Engineer: The target is a DUF5615 domain-containing protein: MTFLADENFPVTAFRLLLESGFDIKHIAFDMPSITDVDVTELAIKENRIILTFDGDYGTLIFKFGYRPLGVVYFRLQNITAAEPAYIVRNLMKEGYELVNMHTVVENDKIRQRRIQ

The starting binder is a nanobody: QVQLVESGGGLVQAGDSLRLSCAASGRTSGTYSMAWFRQAPGKEREFVAAINRVTLRTYYADSVRGRFTISKDNAKNTVNLRMNSLKSEDTAIYYCAAIAESLELSEIRPESADYWGQGTQVTVSS

Predicted starting complex, target first:
Amino acid sequence: MTFLADENFPVTAFRLLLESGFDIKHIAFDMPSITDVDVTELAIKENRIILTFDGDYGTLIFKFGYRPLGVVYFRLQNITAAEPAYIVRNLMKEGYELVNMHTVVENDKIRQRRIQ
Amino acid sequence: QVQLVESGGGLVQAGDSLRLSCAASGRTSGTYSMAWFRQAPGKEREFVAAINRVTLRTYYADSVRGRFTISKDNAKNTVNLRMNSLKSEDTAIYYCAAIAESLELSEIRPESADYWGQGTQVTVSS
């Protein structure tokens, strides 16, 4: 399973996931300042799950028909720079299906909608 | 499909601390939250504390906030309740529960739980 971290994804979390053996790229290292459309098209081309703090990807998927491998959207209050890495690892450990899903992670709950 | 086993209950004095553990096994991928409930004699089962299995964020009943701490041990796959400054009012059977529905932690009620442990007795003497 491969990932694409959007520009707003913390560098600390990105490096923790790399060190854990995840196949992950980060937009800020390769292509700073590209649009959400450009990120989505890259994720589709490379078959990667988008990791983001930006809610606009839902619109691209459900209104405009883009179909990335998946999206994990972080909507937590007072999140630390490392927490997104632990959350991704916990999603995998707890057996959540991330492929073909728009997954929203909030402080208290996880919401998923199938991308179709 | 999920089995829950509580441990750590007992008889203690007011002011003491106690640590409860809930071991979860089986197919846990269908659960979003773990919670502790308690039931005193003659009363209905009431919410104590909850934790989201993924974010590890927590929520507490007002009666225990600041005294009790819920946490998850990923290595042991347990959910723990550390109870400090125990009062006689804390005397109850404590139940571990798993919630399959994705709910706000503050909305968790006994009816929300899909899996229950058998309970462990905590008795706090004056």

Where do they meet?

Analyst: The site spans a target helix carrying Ile87, Leu91 and Glu94, the loop at Tyr96, and two strands joined by Asn107 and Asp108. All three binder CDR loops touch it. Numbering is sequential along each chain, not an antibody scheme. Every structure and effect on binding here is computed, not measured.

Engineer: Does the first trial, N52R/L56I, improve predicted binding over the start?

Analyst: No, it declines, so the start remains the working design. In CDR2, Asn52 hydrogen-bonds to the backbone of target Asp108, while Leu56 only grazes target Asn90. Arginine may be too long for that spot, but the variant has no reliable placement to confirm it.

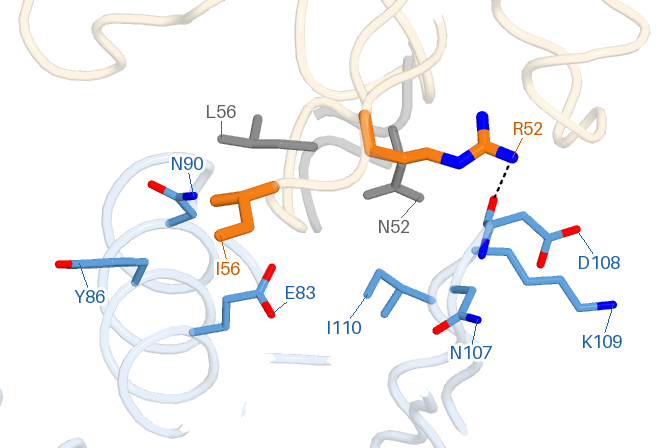
N52R/L56I, with old side chains gray, new ones orange, and target residues including Asn90 and Asp108 blue. The close-ups each come from a single predicted structure, whose polar contacts are dashed; the discussion ignores those that don't recur across predictions.

Engineer: Is modelled binding lower or higher after Y32I/R57Q/L103N?

Analyst: Lower. CDR1's Tyr32 rests against target Tyr96 and Ile110, CDR2's Arg57 forms a salt bridge with target Glu83, and CDR3's Leu103 is peripheral. The new contacts are uncertain, though losing the ring or the charge could matter.

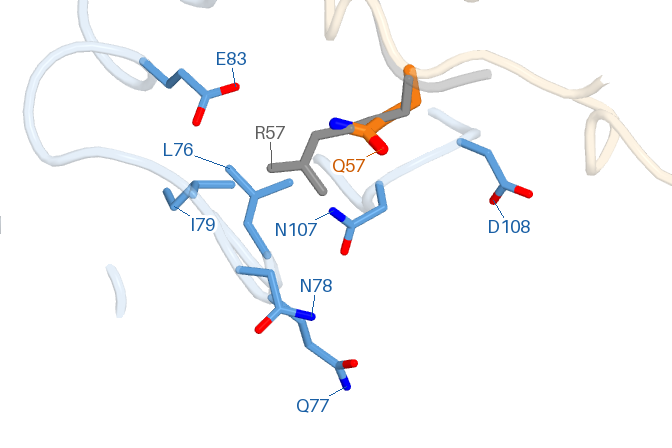
R57Q near target Gln77, Glu83 and Asn107.

Engineer: Is Y32F/L56D/L105T predicted to bind more strongly or more weakly?

Analyst: Far more weakly. The binder loses Tyr32's hydroxyl, gains a charge at 56, and shortens CDR3's Leu105, which lies against target Asp108. Added negative charge may suit this acidic site poorly, but no dependable structure separates the effects.

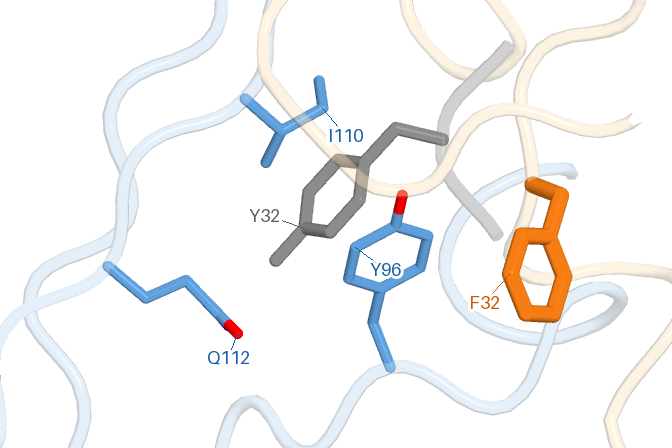
Y32F, overlaid on the earlier pose, near target Tyr96 and Ile110.

Engineer: Does T55F/E104N weaken or strengthen the computed association?

Analyst: It weakens it greatly. CDR2's Thr55 touches target Leu76 and hydrogen-bonds to the Asn107 backbone, while CDR3's Glu104 pairs with target Lys109. The new geometry is unclear, but a phenyl ring cannot replace a hydroxyl's hydrogen bond, nor can asparagine form a salt bridge.

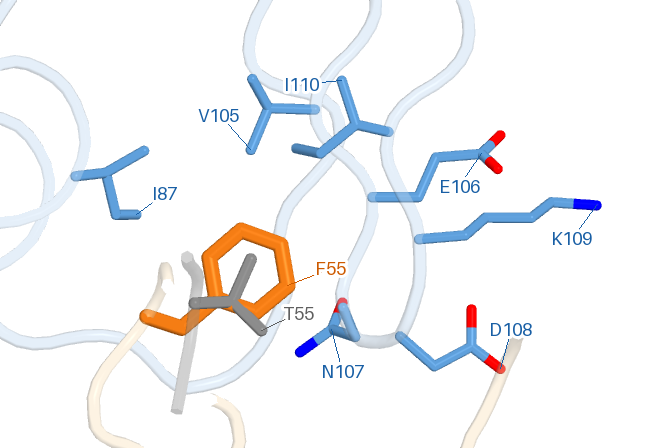
T55F near target Ile87, Asn107 and Ile110.

Engineer: Does S102W/L105N represent an improvement in predicted binding?

Analyst: No, a large regression. In CDR3, Ser102 hydrogen-bonds to the backbone of target Ile110, and Leu105 covers target Asp108. Tryptophan may be too bulky so close to a strand, although the variant cannot be placed with confidence.

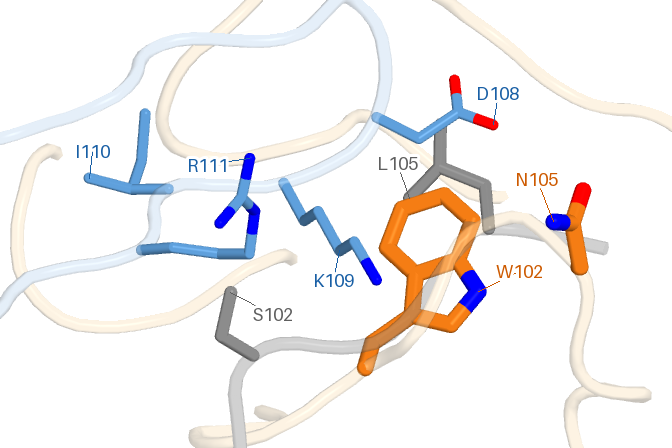
S102W/L105N, overlaid on the earlier pose, near target Asp108 and Ile110.

Engineer: Would S29G/L105G be expected to strengthen the binder's grip?

Analyst: No, the predicted grip weakens. Glycine removes the side chains of CDR1's Ser29, against target Gly95, and CDR3's Leu105, against target Asp108. It may also loosen both loops, though their new arrangement is unresolved.

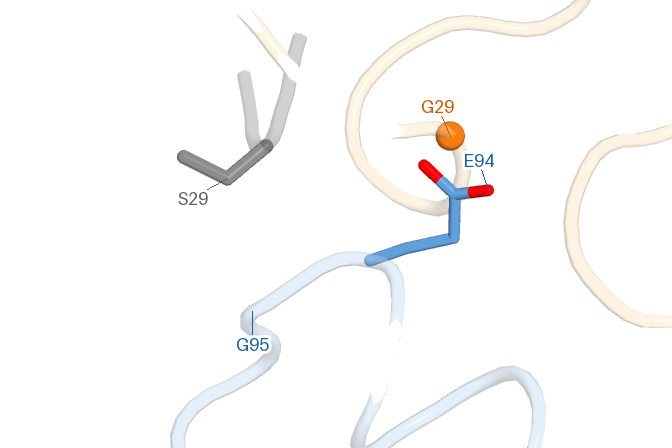
S29G, overlaid on the earlier pose, near target Glu94 and Gly95.

Engineer: Compared with the working design, does T28Y/S29L improve modelled binding?

Analyst: No, it declines sharply. CDR1's Thr28 brushes target Glu94, and its neighbour Ser29 meets target Gly95. Larger side chains could crowd this stretch, but there is no trustworthy pose to show that.

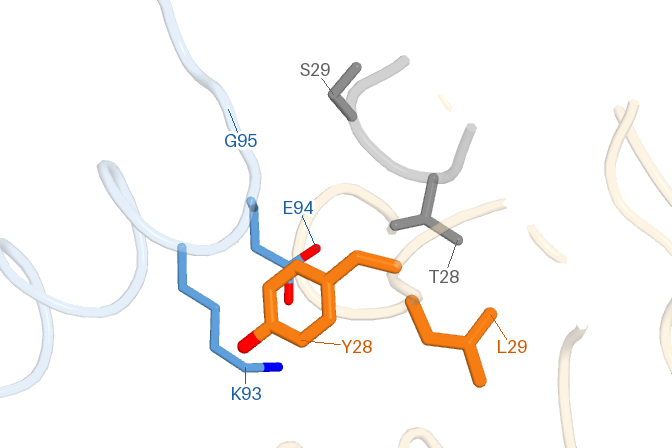
T28Y/S29L, overlaid on the earlier pose, near target Lys93, Glu94 and Gly95.

Engineer: Is predicted binding lower or higher after T28A/N52Q?

Analyst: Higher, and both substitutions enter the working design. Binder Ala28 makes no lasting contact. Gln52 gives up asparagine's hydrogen bond but lies against target Ile110 as well as Asp108. Its slightly longer reach may help without arginine's bulk, though neither substitution is tested alone.

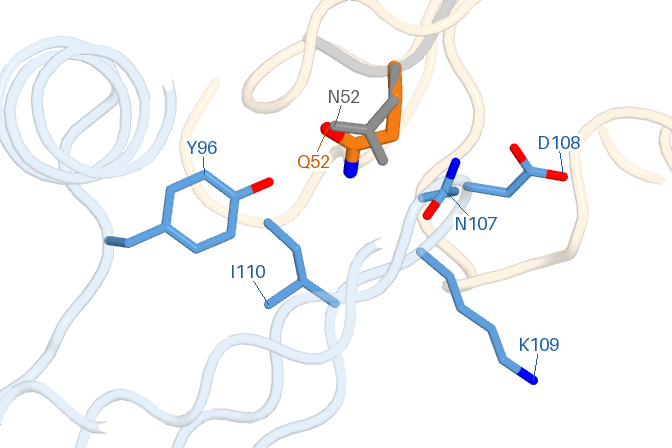
N52Q near target Asp108 and Ile110.

Engineer: Which word fits the computed binding of R57D/L103Y, stronger or weaker?

Analyst: Weaker, by a wide margin. Binder Arg57 bonds to the target's Gln77 backbone and pairs with its Glu83, whereas Leu103 hardly engages. Aspartate could be repelled by target Glu83 and Asp108, but with the pose uncertain, the tyrosine may also be responsible.

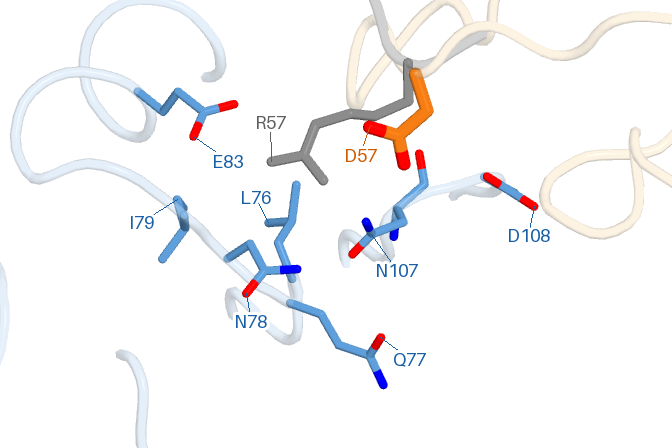
R57D, overlaid on the earlier pose, near target Gln77, Glu83 and Asp108.

Engineer: Does V54S/T55F/E104K weaken or strengthen the predicted association?

Analyst: It weakens it severely. CDR2's Val54 nestles among target Ile87, Leu91, Tyr96 and Ile110, a hydrophobic patch that serine should fill poorly. Binder Thr55 again loses its hydroxyl, and Lys104 would face the like charge of target Lys109. Any of these could hurt, and no settled pose distinguishes them.

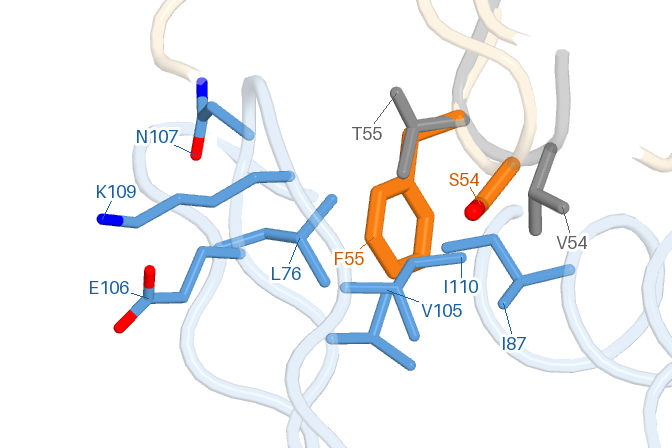
V54S/T55F, overlaid on the earlier pose, near target Ile87, Asn107 and Ile110.

Engineer: Is T55V/S102N an improvement in modelled binding?

Analyst: No, a regression. Binder Asn102 keeps the bond to target Ile110's backbone, but Val55 loses the one to target Asn107 and only skims the surface. The binder's Gln52 and Val54 also lose contact with target Ile110 and Ile87, respectively. Valine matches threonine in size, so the missing hydroxyl is the likelier cause.

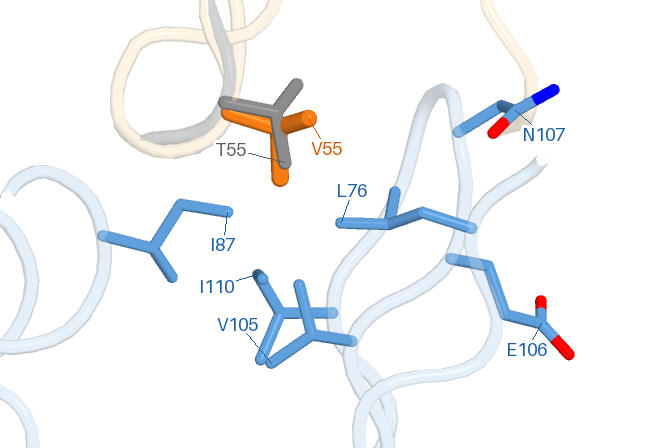
T55V near target Leu76, Ile87 and Asn107.

Engineer: Would Y32N/R53Y strengthen the predicted grip?

Analyst: Yes, it does, and both are carried forward. Binder Asn32 trades tyrosine's packing against target Tyr96 and Ile110 for a hydrogen bond to the Asp108 backbone. CDR2's Tyr53 stays against target Glu94 without arginine's salt bridge. The new bond may outweigh those losses, but the credit cannot be divided.

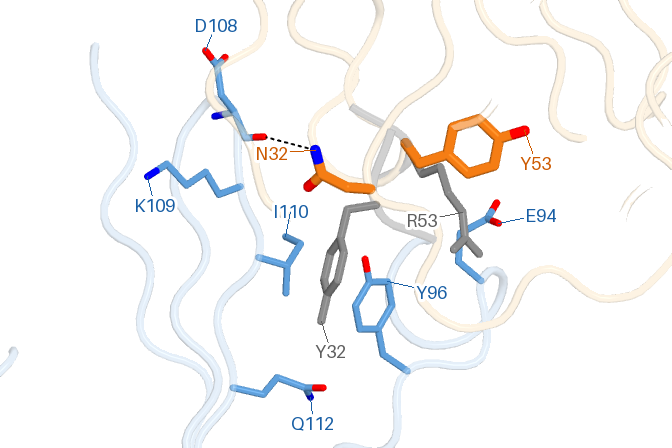
Y32N/R53Y near target Glu94, Tyr96 and Asp108.

Engineer: Is computed binding lower or higher after A28T/R57N/E104Y?

Analyst: Higher, so all three join the working design. The restored Thr28 hydrogen-bonds to target Glu94. Asn57 gives up arginine's links to target Gln77 and Glu83 but bonds to target Asp108. Tyr104 lies across target Asp108 and Lys109, sacrificing a salt bridge while removing a negative charge near target Glu106 and Asp108. Reduced repulsion may contribute. Elsewhere, binder Asn32 now bonds to target Ile110's backbone, and Ser29 regains contact with target Gly95.

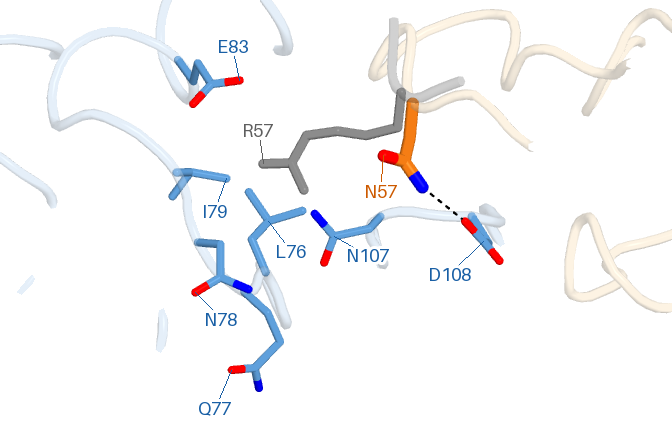
R57N near target Glu83, Asn107 and Asp108.

Engineer: Is predicted binding stronger or weaker with N32R/Y104E?

Analyst: Much weaker. Binder Arg32 bonds to target Tyr96 instead of the Ile110 backbone. Glu104 recovers the salt bridge with target Lys109, along with its acidic neighbours. CDR1's Thr28, Ser29 and Thr31 all lose contacts, suggesting that arginine displaces the loop.

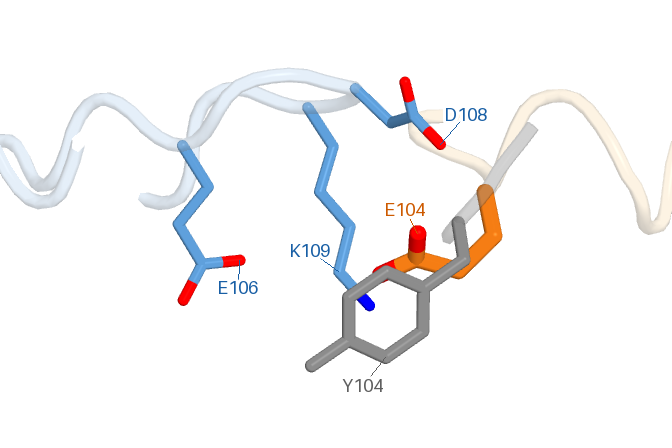
Y104E near target Glu106, Asp108 and Lys109.

Engineer: Does S29K/N32L/Y104H weaken or strengthen the modelled association?

Analyst: It weakens it greatly. Binder Lys29 only grazes target Gly95, and Leu32 leans on target Tyr96 without asparagine's backbone bond. His104 bonds to target Asp108, yet the binder's Thr28 and Thr31 lose their hydrogen bonds. A disturbed CDR1 is again a plausible explanation.

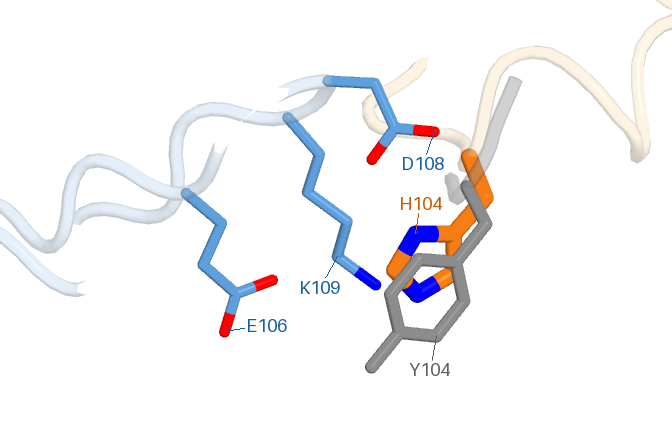
Y104H near target Glu106, Asp108 and Lys109.

Engineer: Which design is best overall?

Analyst: The one carrying Y32N/N52Q/R53Y/R57N/E104Y, predicted to bind far better than the start, with a confidently modelled interface: QVQLVESGGGLVQAGDSLRLSCAASGRTSGTNSMAWFRQAPGKEREFVAAIQYVTLNTYYADSVRGRFTISKDNAKNTVNLRMNSLKSEDTAIYYCAAIAESLYLSEIRPESADYWGQGTQVTVSS

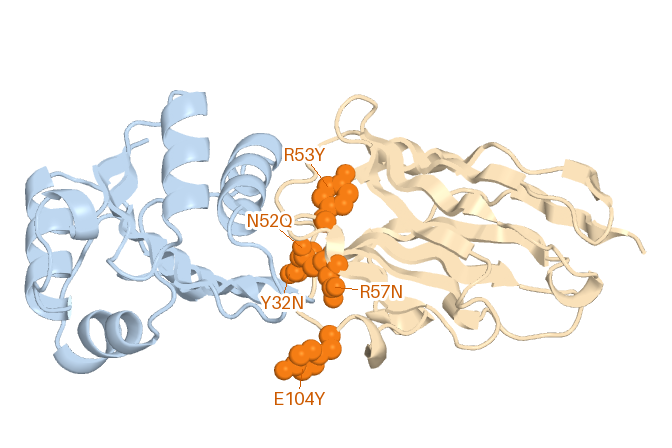
The final complex, target pale blue and binder pale orange, with side chains that differ from the start as orange spheres.

Engineer: What does this target want from a binder?

Analyst: The predictions favor a compact hydrophobic anchor, Val54, in the target's Ile87, Leu91, Tyr96 and Ile110 patch. Small polar side chains bond to exposed backbone: Thr55 to target Asn107, and Asn32 and Ser102 to target Ile110. Around target Asp108, they favor uncharged Gln52, Asn57, Tyr104 and Leu105. Target Glu94 takes a hydrogen bond from Thr28, packing from Tyr53 and a salt bridge from framework Lys72, while framework Asn74 and Asn77 bond to the same helix.

They disfavor bulk at binder positions 29, 55 and 102, losing the hydroxyl at 55, aspartate at 57, and charge at 104. Because every trial combines substitutions, each of these preferences is an inference.